Reshaping a nanobody against a YgiT-type zinc finger protein

The starting design is a 117-residue nanobody that rests its CDR2 against a helix and a neighbouring strand of a bacterial YgiT-type zinc finger protein. All structures and binding effects here are computed, and only experiments could confirm them.

Target: MPKKTKSSKPAACGSCGGTDLVRRITTYPVMLTGDLEGRQIDVGRVALHQCRACGHMMPTPAGQAKVDRLVERGIELFRDLGGPRPPAGA

Starting nanobody: DVQLVESGGGVVQPGGSLRLSCVASGYTSHDNIDGWYRQAPGKEREKVAHIEPGGLAIYADSAKGRFTISRDESKNTVYLQMNSLRPEDTAAYYCRANDSFFEKHYWGQGTLVTVSS

Modelled complex:
């Protein structure tokens, strides 16, 4: 019977390989790319595991779904603030 | 009927900080404070920061890295923390509430921020 792993967390950190992971609900920043490069969307109250060795944050599946949805919404809001627009379709 | 009251404005030197507050009263379940705007003399009002339920926050380029919008969900209060203030941040600052059911926006009376040496 394995004794070293508990349900509900990844086996290891995706960045450094460490195994000392803690469950958190916190703000997850997302840096945008492409035509919005350099801009940041903050998504609050994201369920994630954070590596205590290096600080890397790994959203849970539910946390990642929230991040994906709110990033899409945040991109729409940035474009409404007057960022560059794509050319009109021909 | 929603009433919004901004506070926390004042006069500071360049590089200073201020924290603005927007408190709603007469709140209904349809009303959400969704952002901070500013208007300098002779200029159009511009959105500075936006916040939505669920914790989404975004910033205008002029505010990124210096301003932080946040919400106290228990009190329907929204804050704008302004750091590293510059003379070009001088403006009247307004919060806005959005009622999507009635398709109406509500504004506060504003709070003045002056950044000068």
């Amino acid at each position: 019977m394995p004794k070293k792993t508990k349900s509900s967390k990844p086996a290891a950190c995706g960045s450094c390989g460490g195994t000392d992971l803690v469950r958190r609900i916190t703000t997850y920043p997302v840096m945008l790319t492409g035509d919005l490069e350099g801009r940041q969307i903050d998504v609050g109250r994201v369920a994630l595991h954070q590596c205590r060795a290096c600080g890397h944050m790994m959203p849970t599946p539910a946390g990642q779904a929230k991040v994906d949805r709110l990033v899409e919404r945040g991109i729409e809001l940035f474009r409404d603030l007057g960022g560059p627009r794509p050319p009109a379709g021909a | 009927d929603v009433q919004l009251v901004e506070s926390g404005g004042g006069v500071v030197q360049p590089g200073g900080s201020l924290r603005l507050s927007c408190v709603a009263s007469g709140y209904t379940s349809h009303d959400n404070i969704d952002g901070w705007y500013r208007q300098a003399p002779g200029k159009e009002r511009e959105k500075v920061a936006h916040i939505e339920p669920g914790g989404l926050a975004i910033y205008a380029d002029s505010a990124k890295g210096r301003f932080t919008i946040s919400r106290d969900e228990s009190k329907n209060t929204v804050y704008l923390q302004m750091n590293s203030l510059r003379p070009e941040d001088t403006a009247a600052y307004y919060c806005r509430a959005n009622d999507s059911f009635f398709e109406k926006h509500y504004w506060g009376q504003g709070t003045l921020v002056t950044v000068s040496s």

Residues are numbered sequentially along each chain, without an antibody numbering scheme. Along the target's helix, the binder's G54 backbone hydrogen-bonds to K66, E52 forms a salt bridge with R73, and H50, L56 and I58 cover a stretch from L70 to F78. The binder's G55 and A57 pair backbone to backbone with the target's G44 and D42. From the framework, K47 lies against the target's L81, D61 pairs with R39, and K64 hydrogen-bonds to the G38 backbone.

Each trial modifies the parent, the best design so far. Substitutions are always in the binder, and the residues they touch are the target's.

Trial 1 makes E52->D, shortening a glutamate that pairs with R73 and lies against R73 and L77. Computed binding goes down, and no reliable pose emerges. The charge is unchanged, so lost reach or packing may matter in this parent.

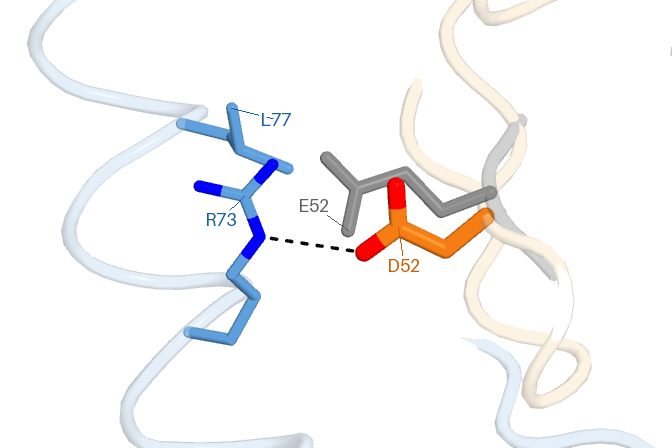
E52->D near the target's R73 and L77, with the old side chain gray, the new one orange and target residues blue. The close-ups each come from a single predicted structure, whose polar contacts are dashed; some don't hold up in repeat predictions, and the text doesn't count them.

Trial 2 tries I58->A, where isoleucine rests on L77 and F78. Computed binding falls. The complex has no dependable arrangement, probably because a methyl group covers too little of this hydrophobic patch.

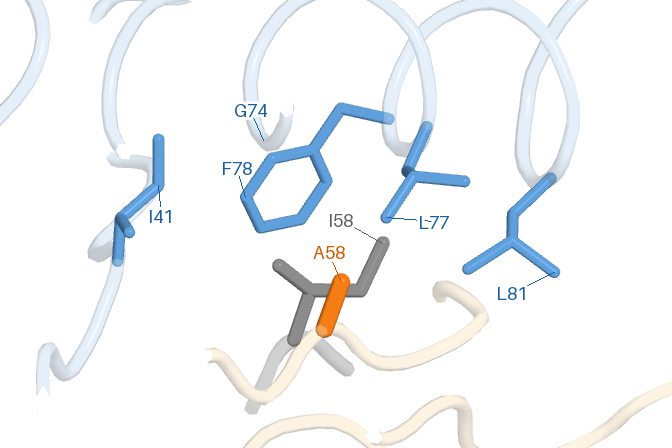
I58->A beside the target's G74, L77 and F78.

Trial 3 replaces the same isoleucine with valine, I58->V. Computed binding goes down here too, without a settled pose. Valine is only one carbon smaller, which suggests that the patch needs reach as well as hydrophobicity.

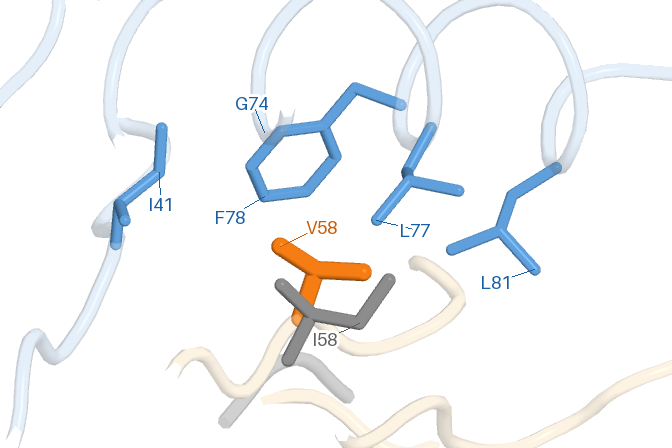
I58->V beside the target's I41, L77 and F78.

Trial 4 combines G54->F, A57->L and Y59->W. The first two positions make backbone bonds to K66 and D42, while Y59 grazes D42, F78 and L81. The result is lower computed binding and an uncertain placement. Added bulk may crowd the interface, but no single substitution can be blamed.

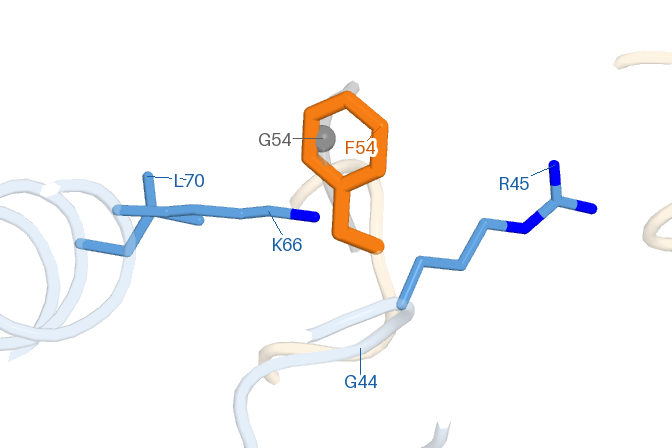
G54->F near the target's R45, K66 and L70.

Trial 5 pairs E52->T, at the salt bridge to R73, with A57->M, at the backbone bond to D42. Computed binding drops, and the nanobody finds no clear position. Neutral threonine cannot form that salt bridge, a plausible cause, though methionine's share is unknown.

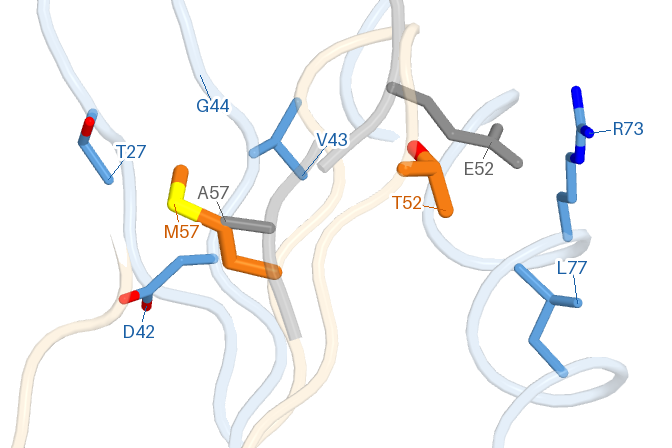
E52->T and A57->M with the target's D42, R73 and L77.

Trial 6 makes G54->E, giving a side chain to a residue that meets K66 only through its backbone. Computed binding goes up, and this becomes the parent. E54 keeps that bond, adds a backbone bond to R45, packs on L70 and forms a salt bridge with R69. The binder's P53 also gains a backbone bond to R45. Glutamate probably suits the site because its carbon stem can lie on leucine while its tip meets arginine.

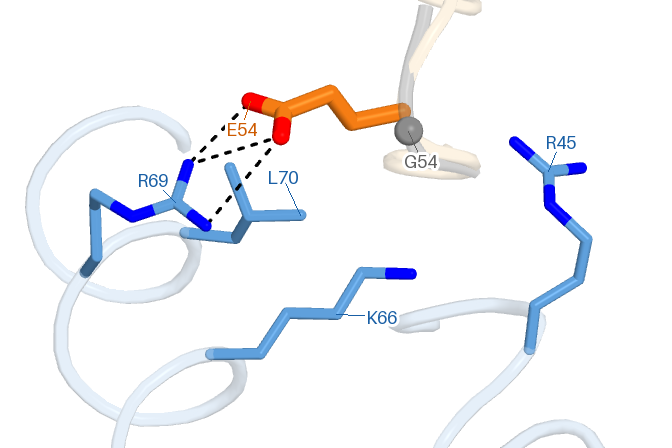
G54->E among the target's R45, K66, R69 and L70.

Trial 7 brings together E54->M, I58->L and Y59->E. In this parent, E54 pairs with R69, I58 touches I41, L77 and F78, and Y59 brushes D42 and F78. Computed binding goes down sharply, leaving no trustworthy pose. Removing the acid at 54 is one suspect, and placing an acid near the target's D42 is another.

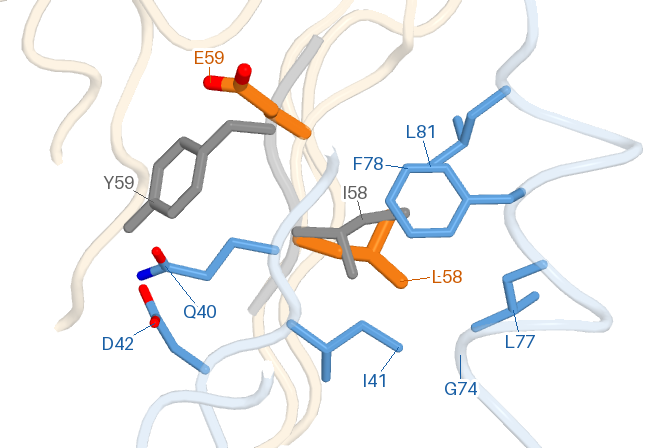
I58->L and Y59->E near the target's D42, L77 and F78.

Trial 8 tests G55->S, L56->V and I58->T. G55 bonds to the G44 backbone, L56 lies on L70, R73 and G74, and I58 covers its hydrophobic patch. A large fall in computed binding follows, with no secure placement. Shortening both hydrophobic side chains, and making one polar, likely weakens packing on the helix.

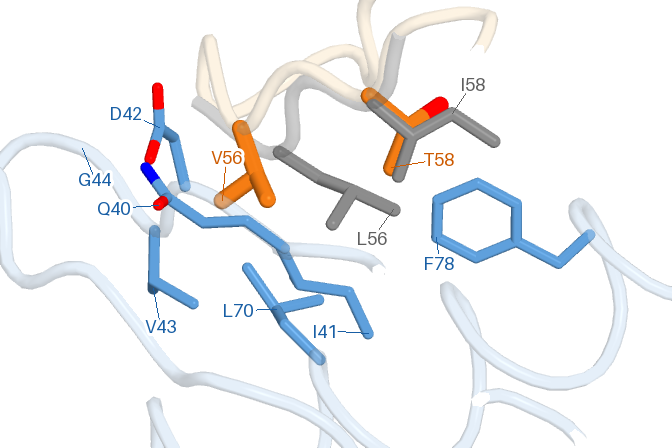
L56->V and I58->T, overlaid on the parent's pose, near the target's V43, L70 and F78.

Trial 9 makes E52->D, I58->L and Y59->L, changing the partner of R73, the residue on I41, L77 and F78, and the tyrosine that skims D42 and F78. Computed binding rises, and all three are carried forward. D52 keeps the salt bridge to R73, which E54 now joins. L58 trades I41 for G74 while holding L77 and F78, and L59 just grazes F78. The credit cannot be divided, but E52->D lowered computed binding on its own in trial 1, so its effect seems to depend on its neighbours.

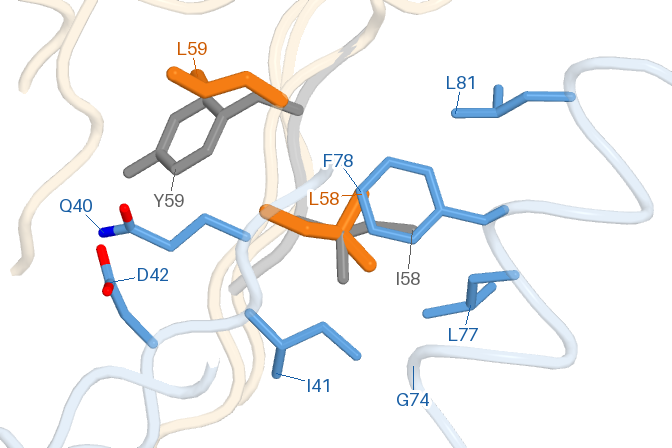
I58->L and Y59->L near the target's G74, L77 and F78.

Trial 10 makes A57->M alone, at the residue whose backbone pairs with D42. Up goes computed binding, and M57 joins the parent. The backbone bond survives, and the longer side chain now packs on D42, probably adding useful contact along the strand. This makes E52->T the likelier problem in trial 5, although the parent differed.

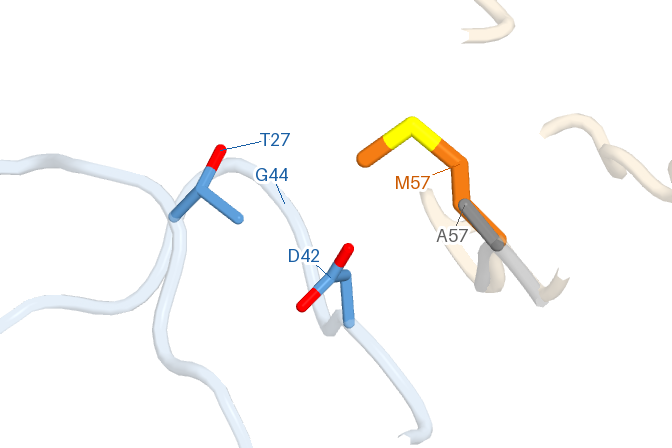
A57->M beside the target's T27, D42 and G44.

Trial 11 combines E54->K and L59->F. E54 pairs with R69 and R73, while L59 hardly reaches F78. Computed binding drops steeply. K54 still bonds to K66 through its backbone and packs on L70, but the salt bridges are gone, and F59 only brushes D42 and F78. Placing a positive charge beside the arginines is the most likely cause.

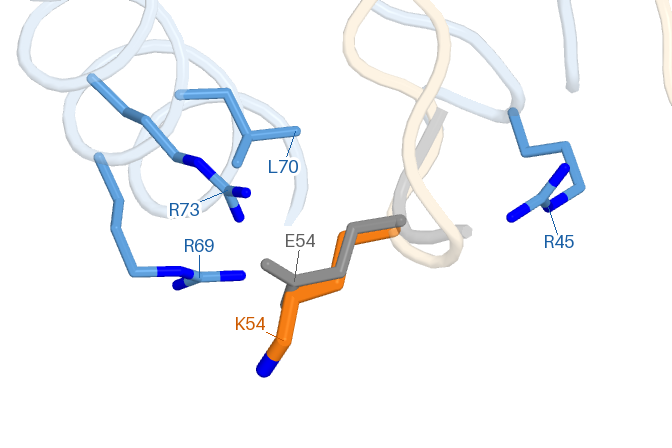
E54->K among the target's R69, L70 and R73.

Trial 12 tries E54->T, L56->M and L58->N, replacing the acid at R69 and R73 and both leucines on the helix between L70 and F78. Computed binding goes far down, and the pose becomes unreliable. Lost charge pairing and a polar amide on the hydrophobic patch could both contribute.

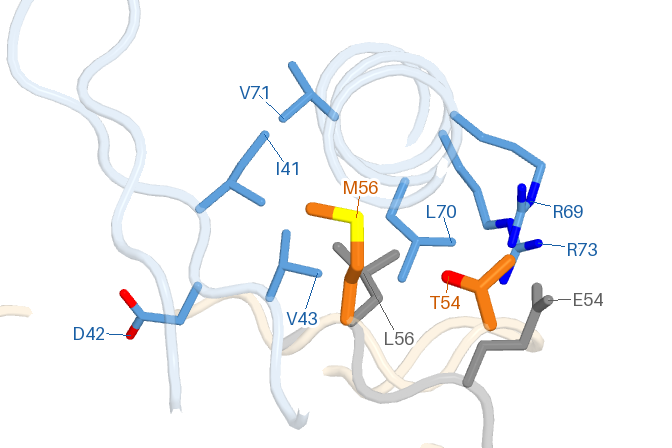
E54->T and L56->M, overlaid on the parent's pose, near the target's R69, L70 and R73.

Trial 13 makes only L58->R, where leucine sits on G74, L77 and F78. This sends computed binding down by a wide margin, with no convincing pose. A long, charged side chain is probably costly to bury against that nonpolar surface.

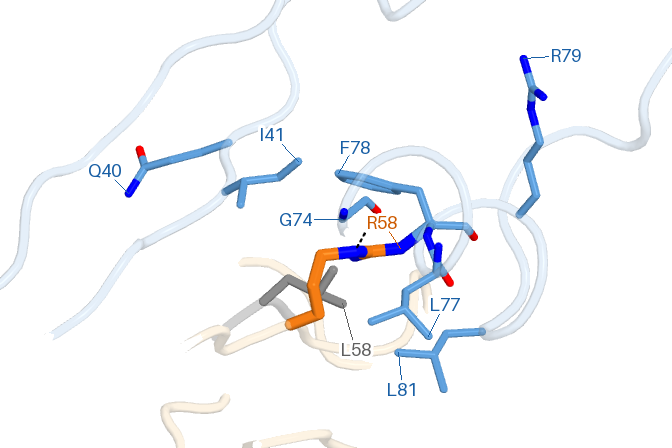
L58->R beside the target's G74, L77 and F78.

Trial 14 introduces G55->D at the backbone pairing with G44. Computed binding holds about level, so the parent stays. D55 keeps the pairing, packs on G44 and forms a salt bridge with R45. The position evidently has room for a side chain, but the new contacts do not explain why there is no gain.

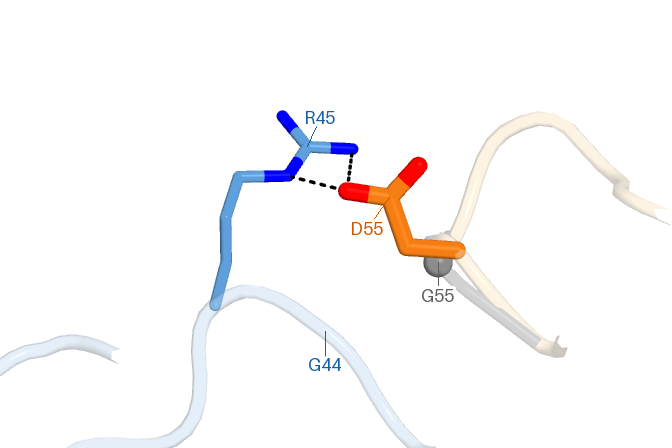
G55->D next to the target's G44 and R45.

Trial 15 joins L56->D to L58->F. The first leucine covers L70, R73 and G74, and the second G74, L77 and F78. Computed binding falls heavily, and no firm pose is found. Aspartate may give up too much hydrophobic contact despite the nearby arginine, or the rigid ring may fit poorly.

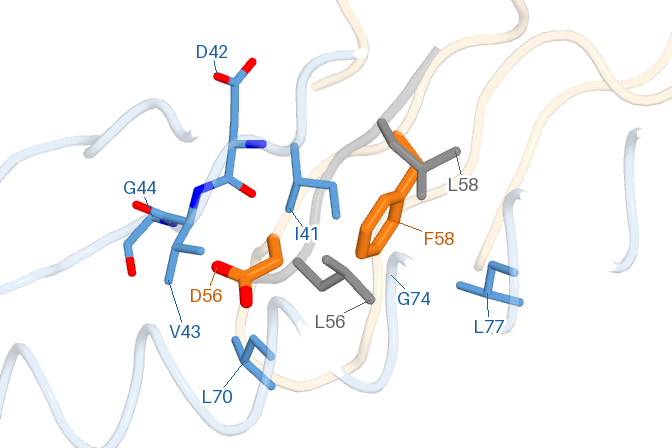
L56->D and L58->F, overlaid on the parent's pose, near the target's L70, G74 and L77.

Trial 16 changes the same helix-facing leucines, L56->H and L58->Y, and adds G55->A opposite G44. The outcome is much lower computed binding and an unresolved placement. Since 55 accepted aspartate, the bulky, partly polar rings seem likelier causes than alanine.

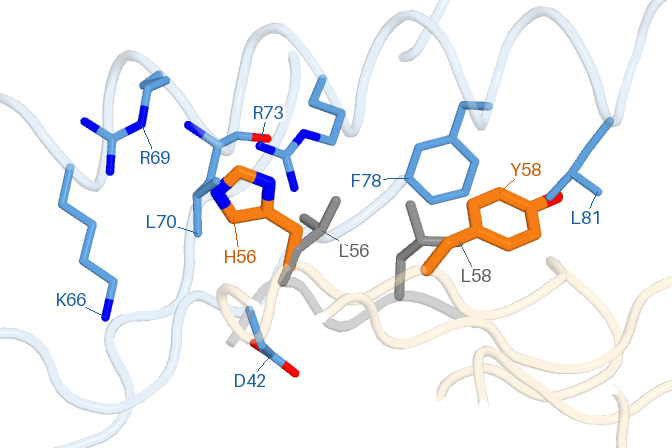
L56->H and L58->Y, overlaid on the parent's pose, near the target's L70, R73 and F78.

Trial 17 makes G55->Y, L56->R and M57->L, across the segment that touches G44, the helix around R73, and D42. Computed binding goes down markedly, with no credible pose. Arginine at 56 could repel the target's R73, though the other substitutions may also interfere.

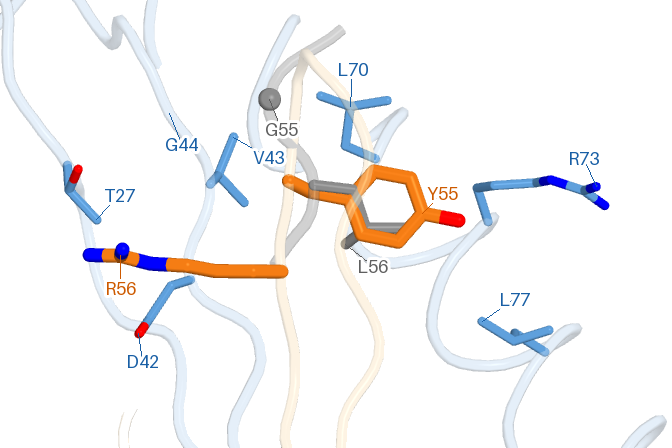
G55->Y and L56->R near the target's G44, L70 and R73.

Trial 18 tests E54->M, L56->I and L59->V, at the salt bridges to R69 and R73, the packing on L70, R73 and G74, and the faint contact with F78. Computed binding ends up far lower, and the placement is again doubtful. Losing the acid fits the earlier results at 54, and isoleucine's branch near the backbone may also alter the fit.

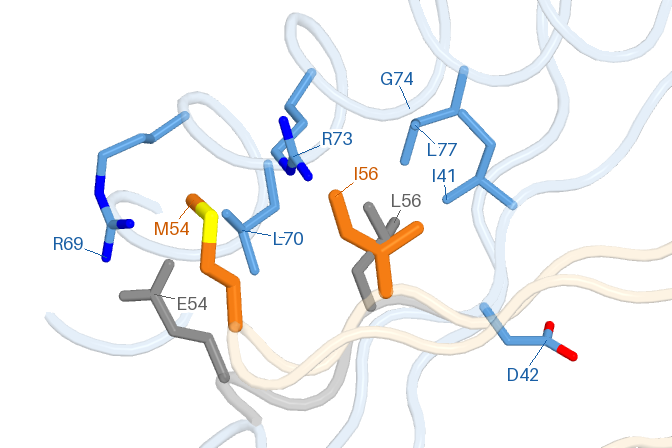
E54->M and L56->I near the target's R69, L70 and R73.

Trial 19 pairs G55->L, at the backbone bond to G44, with F101->L, in CDR3, where phenylalanine has no lasting target contact. Computed binding goes up, and both substitutions are kept. L55 preserves the bond and packs on G44 and R45, while the binder's P53 loses its bond to R45. L101 stays out of steady contact. Leucine lying along the arginine's carbon stem is a plausible source of the gain, but an indirect effect from 101 cannot be excluded.

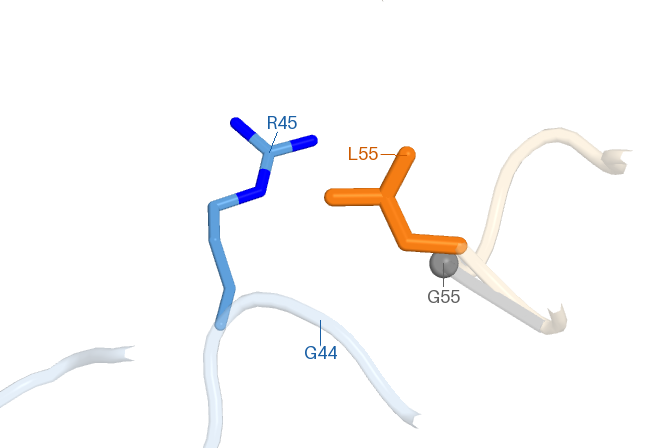
G55->L next to the target's G44 and R45.

This is the best design overall, with a confidently modelled interface and computed binding far above the start. It carries E52->D, G54->E, G55->L, A57->M, I58->L, Y59->L and F101->L.

Final nanobody: DVQLVESGGGVVQPGGSLRLSCVASGYTSHDNIDGWYRQAPGKEREKVAHIDPELLMLLADSAKGRFTISRDESKNTVYLQMNSLRPEDTAAYYCRANDSLFEKHYWGQGTLVTVSS

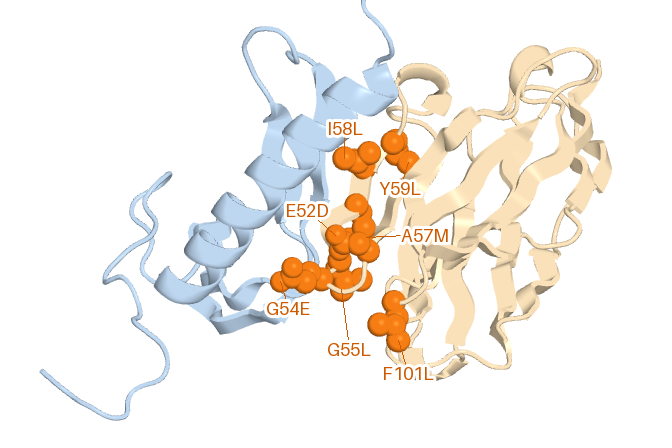
The final complex, with the target pale blue, the binder pale orange and side chains that differ from the start as orange spheres.

Against this target, the predictions favor a CDR2 that engages helix and strand together. Acids at binder positions 52 and 54 meet the target's R73 and R69, with the preferred length at 52 apparently depending on its neighbours. Leucines at 56 and 58 cover the helix from L70 to F78. Along the strand, 55 and 57 keep their backbone bonds to G44 and D42, with leucine and methionine adding packing. Position 59 is peripheral, and the contacts from the binder's K47, H50, D61 and K64 are present at both start and finish but were never tested by substitution.

The predictions argue against removing or reversing the negative charge at 52 or 54, and against small, polar or charged side chains at 58. Aromatics at 58 and every replacement of L56 also lower computed binding, though all were tried only alongside other substitutions. An extra salt bridge, as at 55, need not improve computed binding at all.